Q: The target is the purine-binding chemotaxis protein CheW, from Bacillota: MSENQLVVFRLGGEEYGIDILVVKEIIRYRKTVKLPECPDFVEGIINYRDSIVPILDLNKRFKLGGKETGDSTRVIIVGIGGLNGRQVGFMVDEVEEVLRLDEACIEEPPETVASSMDRQFIRGVGKLEGRLIIILDIEKVLSETEKAHLQEISE

The starting design is an 89-residue minibinder: NEEKKEFYIRYKKFFMATYRLLRLKVEDMDEEEFKKYAIKAYKRLIKTVTNEKVKKFYKYILEEVKKSDDMEDFLEKLLELMEEFLKEN

A model of the two together, with the target as the first chain:
Amino acid sequence: MSENQLVVFRLGGEEYGIDILVVKEIIRYRKTVKLPECPDFVEGIINYRDSIVPILDLNKRFKLGGKETGDSTRVIIVGIGGLNGRQVGFMVDEVEEVLRLDEACIEEPPETVASSMDRQFIRGVGKLEGRLIIILDIEKVLSETEKAHLQEISE
Amino acid sequence: NEEKKEFYIRYKKFFMATYRLLRLKVEDMDEEEFKKYAIKAYKRLIKTVTNEKVKKFYKYILEEVKKSDDMEDFLEKLLELMEEFLKEN
């Protein structure tokens, strides 16, 4: 019921949401330390509160085209269960708001959305006052291989 | 009890995420723009919240932001109010 509390952010002009319960922090983008031989969506790493946190460019992860970082660029620090409690940062174009959606406002993703993104990433689509919010399943944004690689980096 | 613990954990995260985002937004907007943003945000939160105690709290916050002339003072007060509310549950 109240698990539909979301952080809403933008990627490529569209709105996306993730469950508030996985969110640890929302910070401004900071220049990362680049890593060789990582997938292109790995922006780099930062030192955050004495931990090494890999930063993922979600525009690249979802193949939404290039976007340069700007003053609105934010990083959402999340905890992913498959990373043994370790943190990952999602680099996004802008964070819009924190809100709640009624379950009745959340639908299965339409075929066009499911075709354009890996449907594993998507928990549903929320409707709010003429807005469509693509709700991500954060545990599935990364494959098990990718999770293992990021865990190695964070060591 | 388990329901109070779950309420505390859930709303603590939501309040703190809201507060952190407001702290980021206040630096990106002039005072008038931020005030309008915050008012709009709390109006939406009031419209969608299901818990009556939280709804009354959001209505109180909405009135506080409307009457405040200094958004930094509002944000300092907001953090204190959120902590006090969570203690009362």
């Amino acid at each position: 019921m109240s698990e539909n509390q979301l952080v809403v952010f933008r990627l490529g002009g569209e709105e996306y949401g993730i469950d508030i319960l996985v969110v640890k922090e929302i910070i401004r983008y900071r220049k990362t330390v680049k890593l060789p031989e990582c997938p292109d969506f790995v922006e780099g790493i930062i030192n955050y509160r004495d931990s090494i946190v890999p930063i993922l460019d979600l525009n690249k992860r979802f193949k939404l085209g290039g976007k340069e970082t700007g003053d609105s660029t934010r990083v959402i620090i999340v905890g992913i269960g498959g990373l043994n409690g370790r943190q990952v940062g999602f680099m996004v174009d802008e964070v819009e708001e924190v809100l709640r959606l009624d379950e009745a406002c959340i639908e299965e993703p339409p075929e066009t959305v499911a075709s354009s993104m890996d449907r594993q990433f998507i928990r549903g689509v929320g409707k709010l006052e003429g807005r469509l919010i693509i709700i991500l399943d954060i545990e599935k944004v990364l494959s098990e291989t990718e999770k293992a690689h990021l865990q190695e980096i964070s060591e | 009890n388990e329901e109070k613990k779950e309420f505390y954990i859930r709303y603590k995260k939501f309040f703190m995420a809201t507060y952190r985002l407001l702290r980021l937004k206040v630096e990106d907007m002039d005072e008038e723009e931020f005030k309008k943003y915050a008012i709009k945000a709390y109006k939406r939160l009031i419209k969608t919240v299901t818990n009556e105690k939280v709804k009354k709290f959001y209505k109180y916050i909405l009135e506080e932001v409307k009457k405040s002339d200094d958004m930094e003072d509002f944000l300092e007060k907001l953090l204190e109010l959120m902590e006090e509310f969570l203690k009362e549950n």

Where do they meet?

A: The binder lays two helices against a site made mostly of strands. Its first helix covers the target's nonpolar I20, L21, I26, V95, V98 and L99, and forms salt bridges with E25, R28, R74 and E94. Its second helix reaches the target's E96, E97, R100 and E129. All structures and binding effects here, however believable, are computed rather than measured.

Q: With that design as the reference, what does V49T do?

A: Predicted affinity is essentially unchanged, so the reference stays. This binder loop position makes no steady target contact as valine or as the similarly sized threonine.

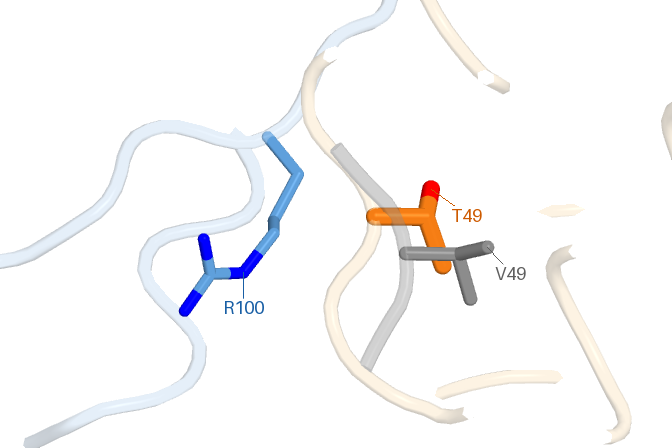
V49T near the target's R100, with the old side chain gray, the new one orange and target residues blue. Only one of the repeated predictions is pictured each time, with dashes for its possible hydrogen bonds; some don't hold up in repeat predictions, and the text doesn't count them.

Q: What about R20H with D28N, both in the first helix?

A: The modelled interaction gets weaker, and the pair is dropped. The binder's R20 forms a salt bridge with the target's E25, while H20 finds no steady partner. Binder D28 pairs with the target's R28 and R74, whereas neutral N28 only hydrogen-bonds to the backbone of D71. The binder's L24 also loses hold of R28. Lost charge pairing is a likely cause, but neither substitution can be blamed alone.

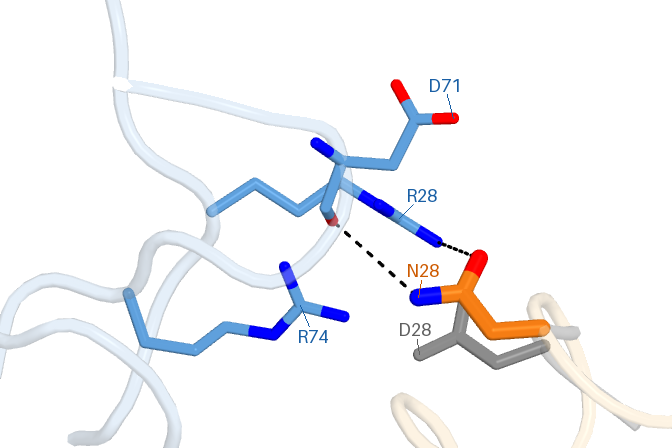
D28N with the target's R28, D71 and R74.

Q: And M16H, in the same helix?

A: It comes out ahead in the prediction and becomes the reference. Neither methionine nor histidine touches the target steadily, so the contacts do not explain the gain.

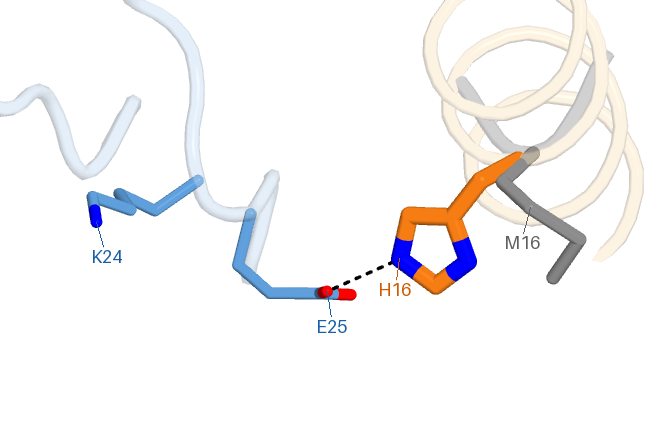
M16H beside the target's K24 and E25.

Q: How does K13E fare?

A: Predicted affinity decreases sharply, and the reference stands. The binder's K13, in the first helix, rests against the target's L21 and hydrogen-bonds to the backbone of V23. Glutamate keeps the L21 contact but cannot donate that bond. Binder R44 also slips off the target's L128.

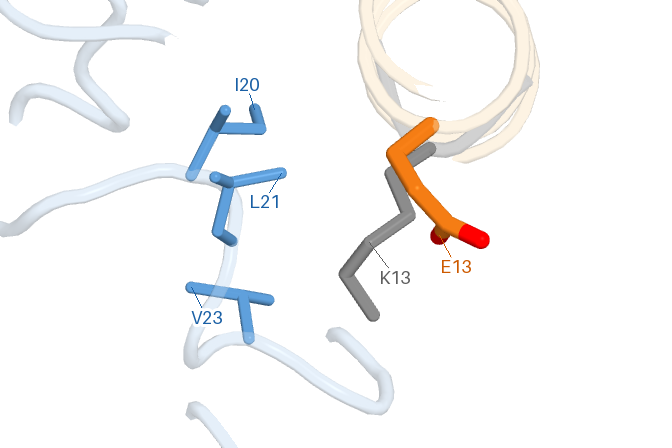
K13E with the target's I20, L21 and V23.

Q: What happens with E27W?

A: This mutant is expected to be a much weaker binder and is set aside. The binder's E27, late in the first helix, forms a salt bridge with the target's R28. Tryptophan removes the charge and adds bulk, though the mutant's pose is too uncertain to show its contacts.

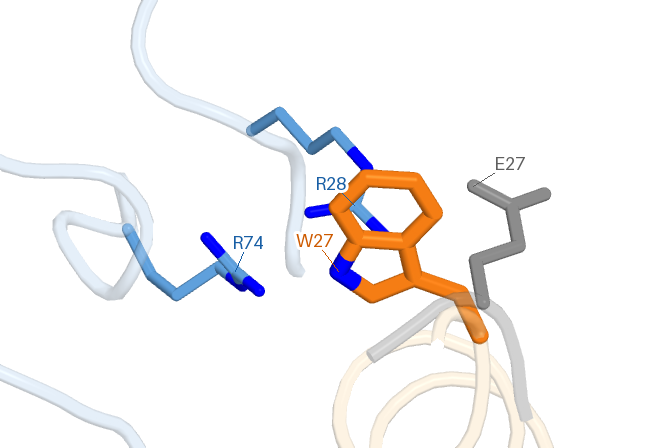
E27W laid onto the earlier design's pose, with the target's R28 and R74.

Q: And E27D together with T48D?

A: The pair falls far behind in the prediction and is not kept. Binder D27 still pairs with the target's R28, and D48, in the second helix, retains threonine's backbone hydrogen bond to the target's R100. Binder R44 loses its contact with L128, but that hardly explains so large a drop, and either substitution could be responsible.

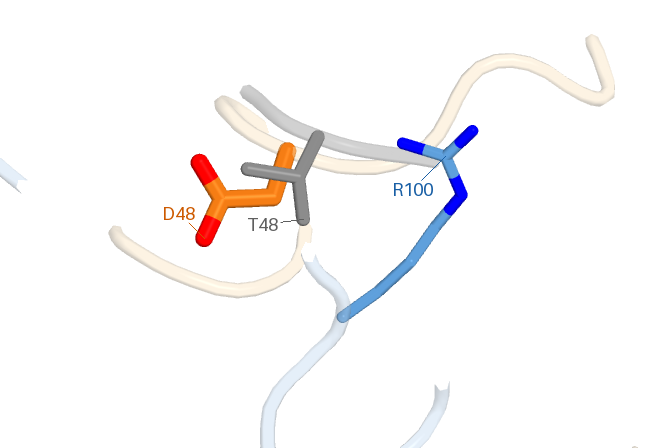
T48D beside the target's R100.

Q: What does L24Y do?

A: It is predicted to impair binding severely, so leucine stays. From the first helix, the binder's L24 nestles against the target's I26 and R28, with a backbone hydrogen bond to the latter. Tyrosine may be too large for that space, although no reliable pose emerges to confirm it.

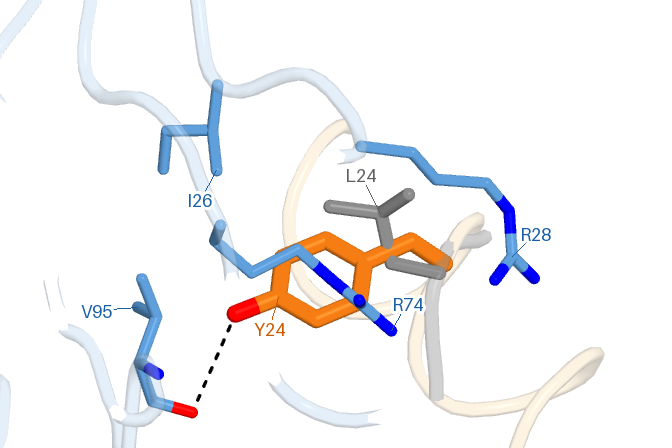
L24Y among the target's I26, R28, R74 and V95.

Q: How about K13Q?

A: The modelled interaction weakens, though less than with glutamate, and lysine stays. Glutamine touches the target's L21 but misses the V23 backbone bond, and binder R10 loses contact with the target's Q5. Being neutral may make it less disruptive than an acid.

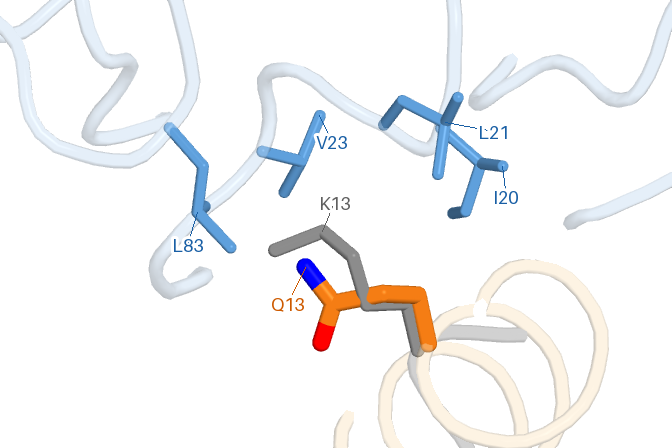
K13Q with the target's I20, L21, V23 and L83.

Q: And K13I?

A: Predicted affinity drops steeply, and the mutant is discarded. Isoleucine trades the target's L21 and V23 for I20, which binder F14 now also touches. Added nonpolar contact does not seem to compensate, perhaps because a branched side chain fits poorly here.

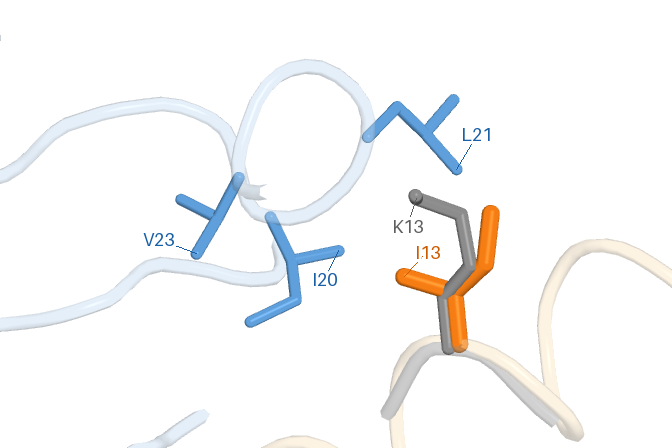
K13I with the target's I20, L21 and V23.

Q: What comes of E27L?

A: The modelled interaction gets much weaker, leaving the reference in place. As with tryptophan, there is no dependable pose. Leucine is far smaller, so their shared inability to form a salt bridge with the target's R28 is a likelier cause than bulk alone.

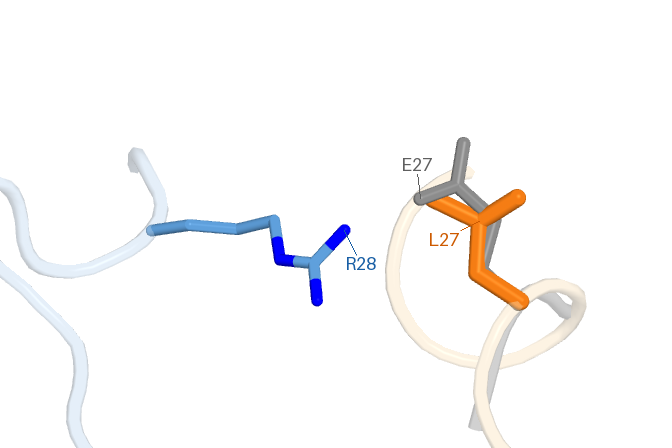
E27L beside the target's R28.

Q: What about F14E combined with V49T?

A: The pair is predicted to improve binding, and both enter the reference. The binder's F14, in the first helix, lies against the target's Q5, V98 and L99. Glutamate instead hydrogen-bonds to Q5 and forms a salt bridge with R100, which binder T49 just grazes. Binder Y11 gains a hydrogen bond to R100, and K13 reaches the target's I20. These polar partners plausibly suit an acid. V49T made no difference earlier, which hints at F14E, but that substitution is never tested alone.

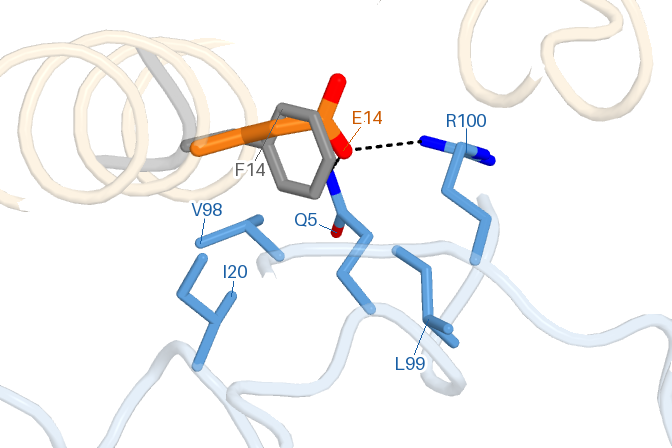
F14E with the target's Q5, I20, V98, L99 and R100.

Q: What does Y11N do, a helical turn away?

A: Predicted affinity increases, and this mutant becomes the reference. Asparagine gives up tyrosine's packing against the target's R100 but keeps a hydrogen bond to it. Binder T49 now rests on R100 and hydrogen-bonds to it, while E14 settles against the target's Q5. The smaller side chain may leave room for its neighbors to close in.

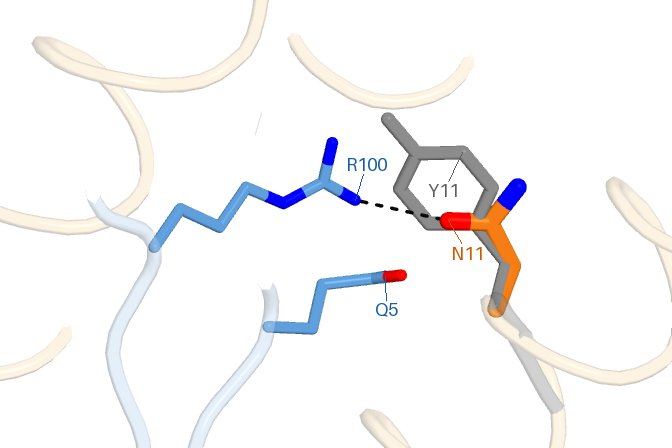
Y11N with the target's Q5 and R100.

Q: How does K13A compare?

A: It comes out about level in the prediction, so the reference keeps lysine. Alanine retains contact with the target's I20 but loses L21 and the V23 bond, while binder R10 gains a hydrogen bond to Q5. The V23 bond therefore looks dispensable here. The earlier substitutions at 13 may have suffered from poor fit, though they were made on a different reference.

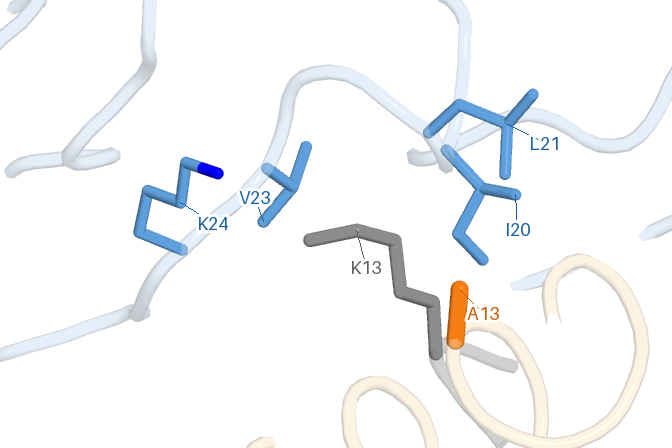
K13A with the target's I20, L21, V23 and K24.

Q: And K13Y with L21F?

A: A far weaker binder is expected, and neither is kept. The binder's L21, in the first helix, sits against the target's V95 and E97, while K13 meets I20, L21 and V23. Aromatic rings could crowd either spot, but the mutant has no trustworthy pose and the two effects cannot be separated.

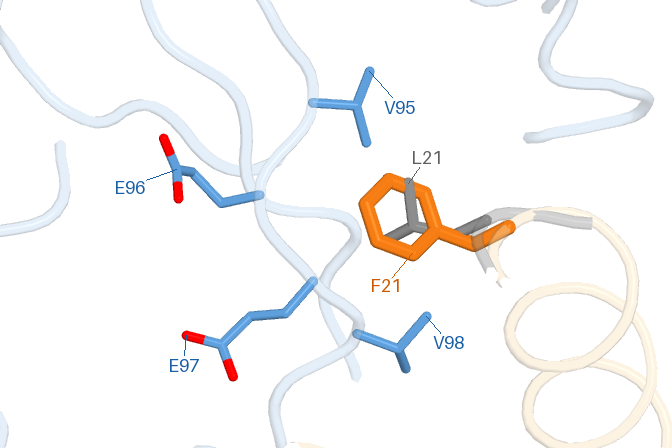
L21F with the target's V95, E96, E97 and V98.

Q: What about L21M?

A: It is predicted to impair binding greatly, so leucine remains. Methionine keeps the target's V95 and E97 and also reaches E96 and V98, while binder T49 loses its hydrogen bond to R100. The longer, more flexible side chain may shift the binder unfavorably despite touching more of the strand.

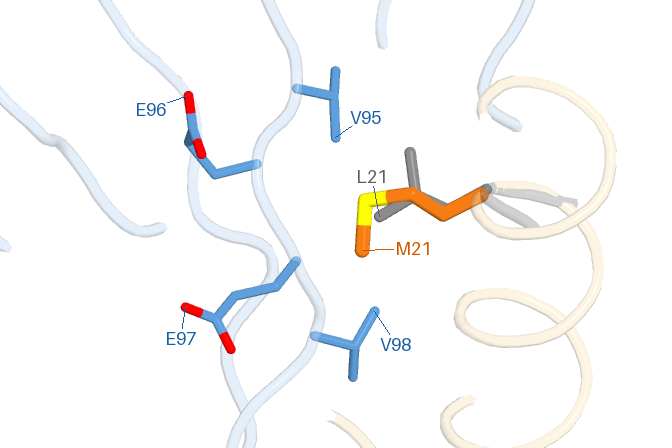
L21M with the target's V95, E96, E97 and V98.

Q: Which design is best overall?

A: The one carrying Y11N, F14E, M16H and V49T. It has a confidently modelled interface and is predicted to bind far better than the start: NEEKKEFYIRNKKEFHATYRLLRLKVEDMDEEEFKKYAIKAYKRLIKTTTNEKVKKFYKYILEEVKKSDDMEDFLEKLLELMEEFLKEN

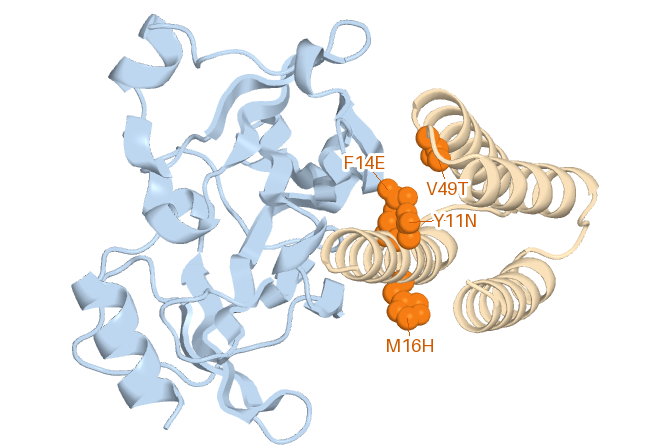
The final complex, with the target pale blue, the binder pale orange and side chains that differ from the start as orange spheres.

Q: What does this target want from a binder?

A: The predictions favor polar partners around the target's Q5 and R100: an acid at binder position 14, with compact hydrogen-bonding side chains at 11 and 49. They also favor matched charges, with binder E27 and D28 facing the target's R28, and binder R20 facing E25. Binder K25, R44 and K47 pair with other target acids, though their importance is untested. Leucine suits binder positions 21 and 24, against the target's V95 and I26. Position 13 takes lysine or alanine, and histidine is preferred to methionine at 16 for no evident reason.

The predictions argue against nonpolar residues at 27, tyrosine at 24, methionine at 21, and glutamate, glutamine or isoleucine at 13. They also disfavor the pairs R20H with D28N, E27D with T48D, and K13Y with L21F.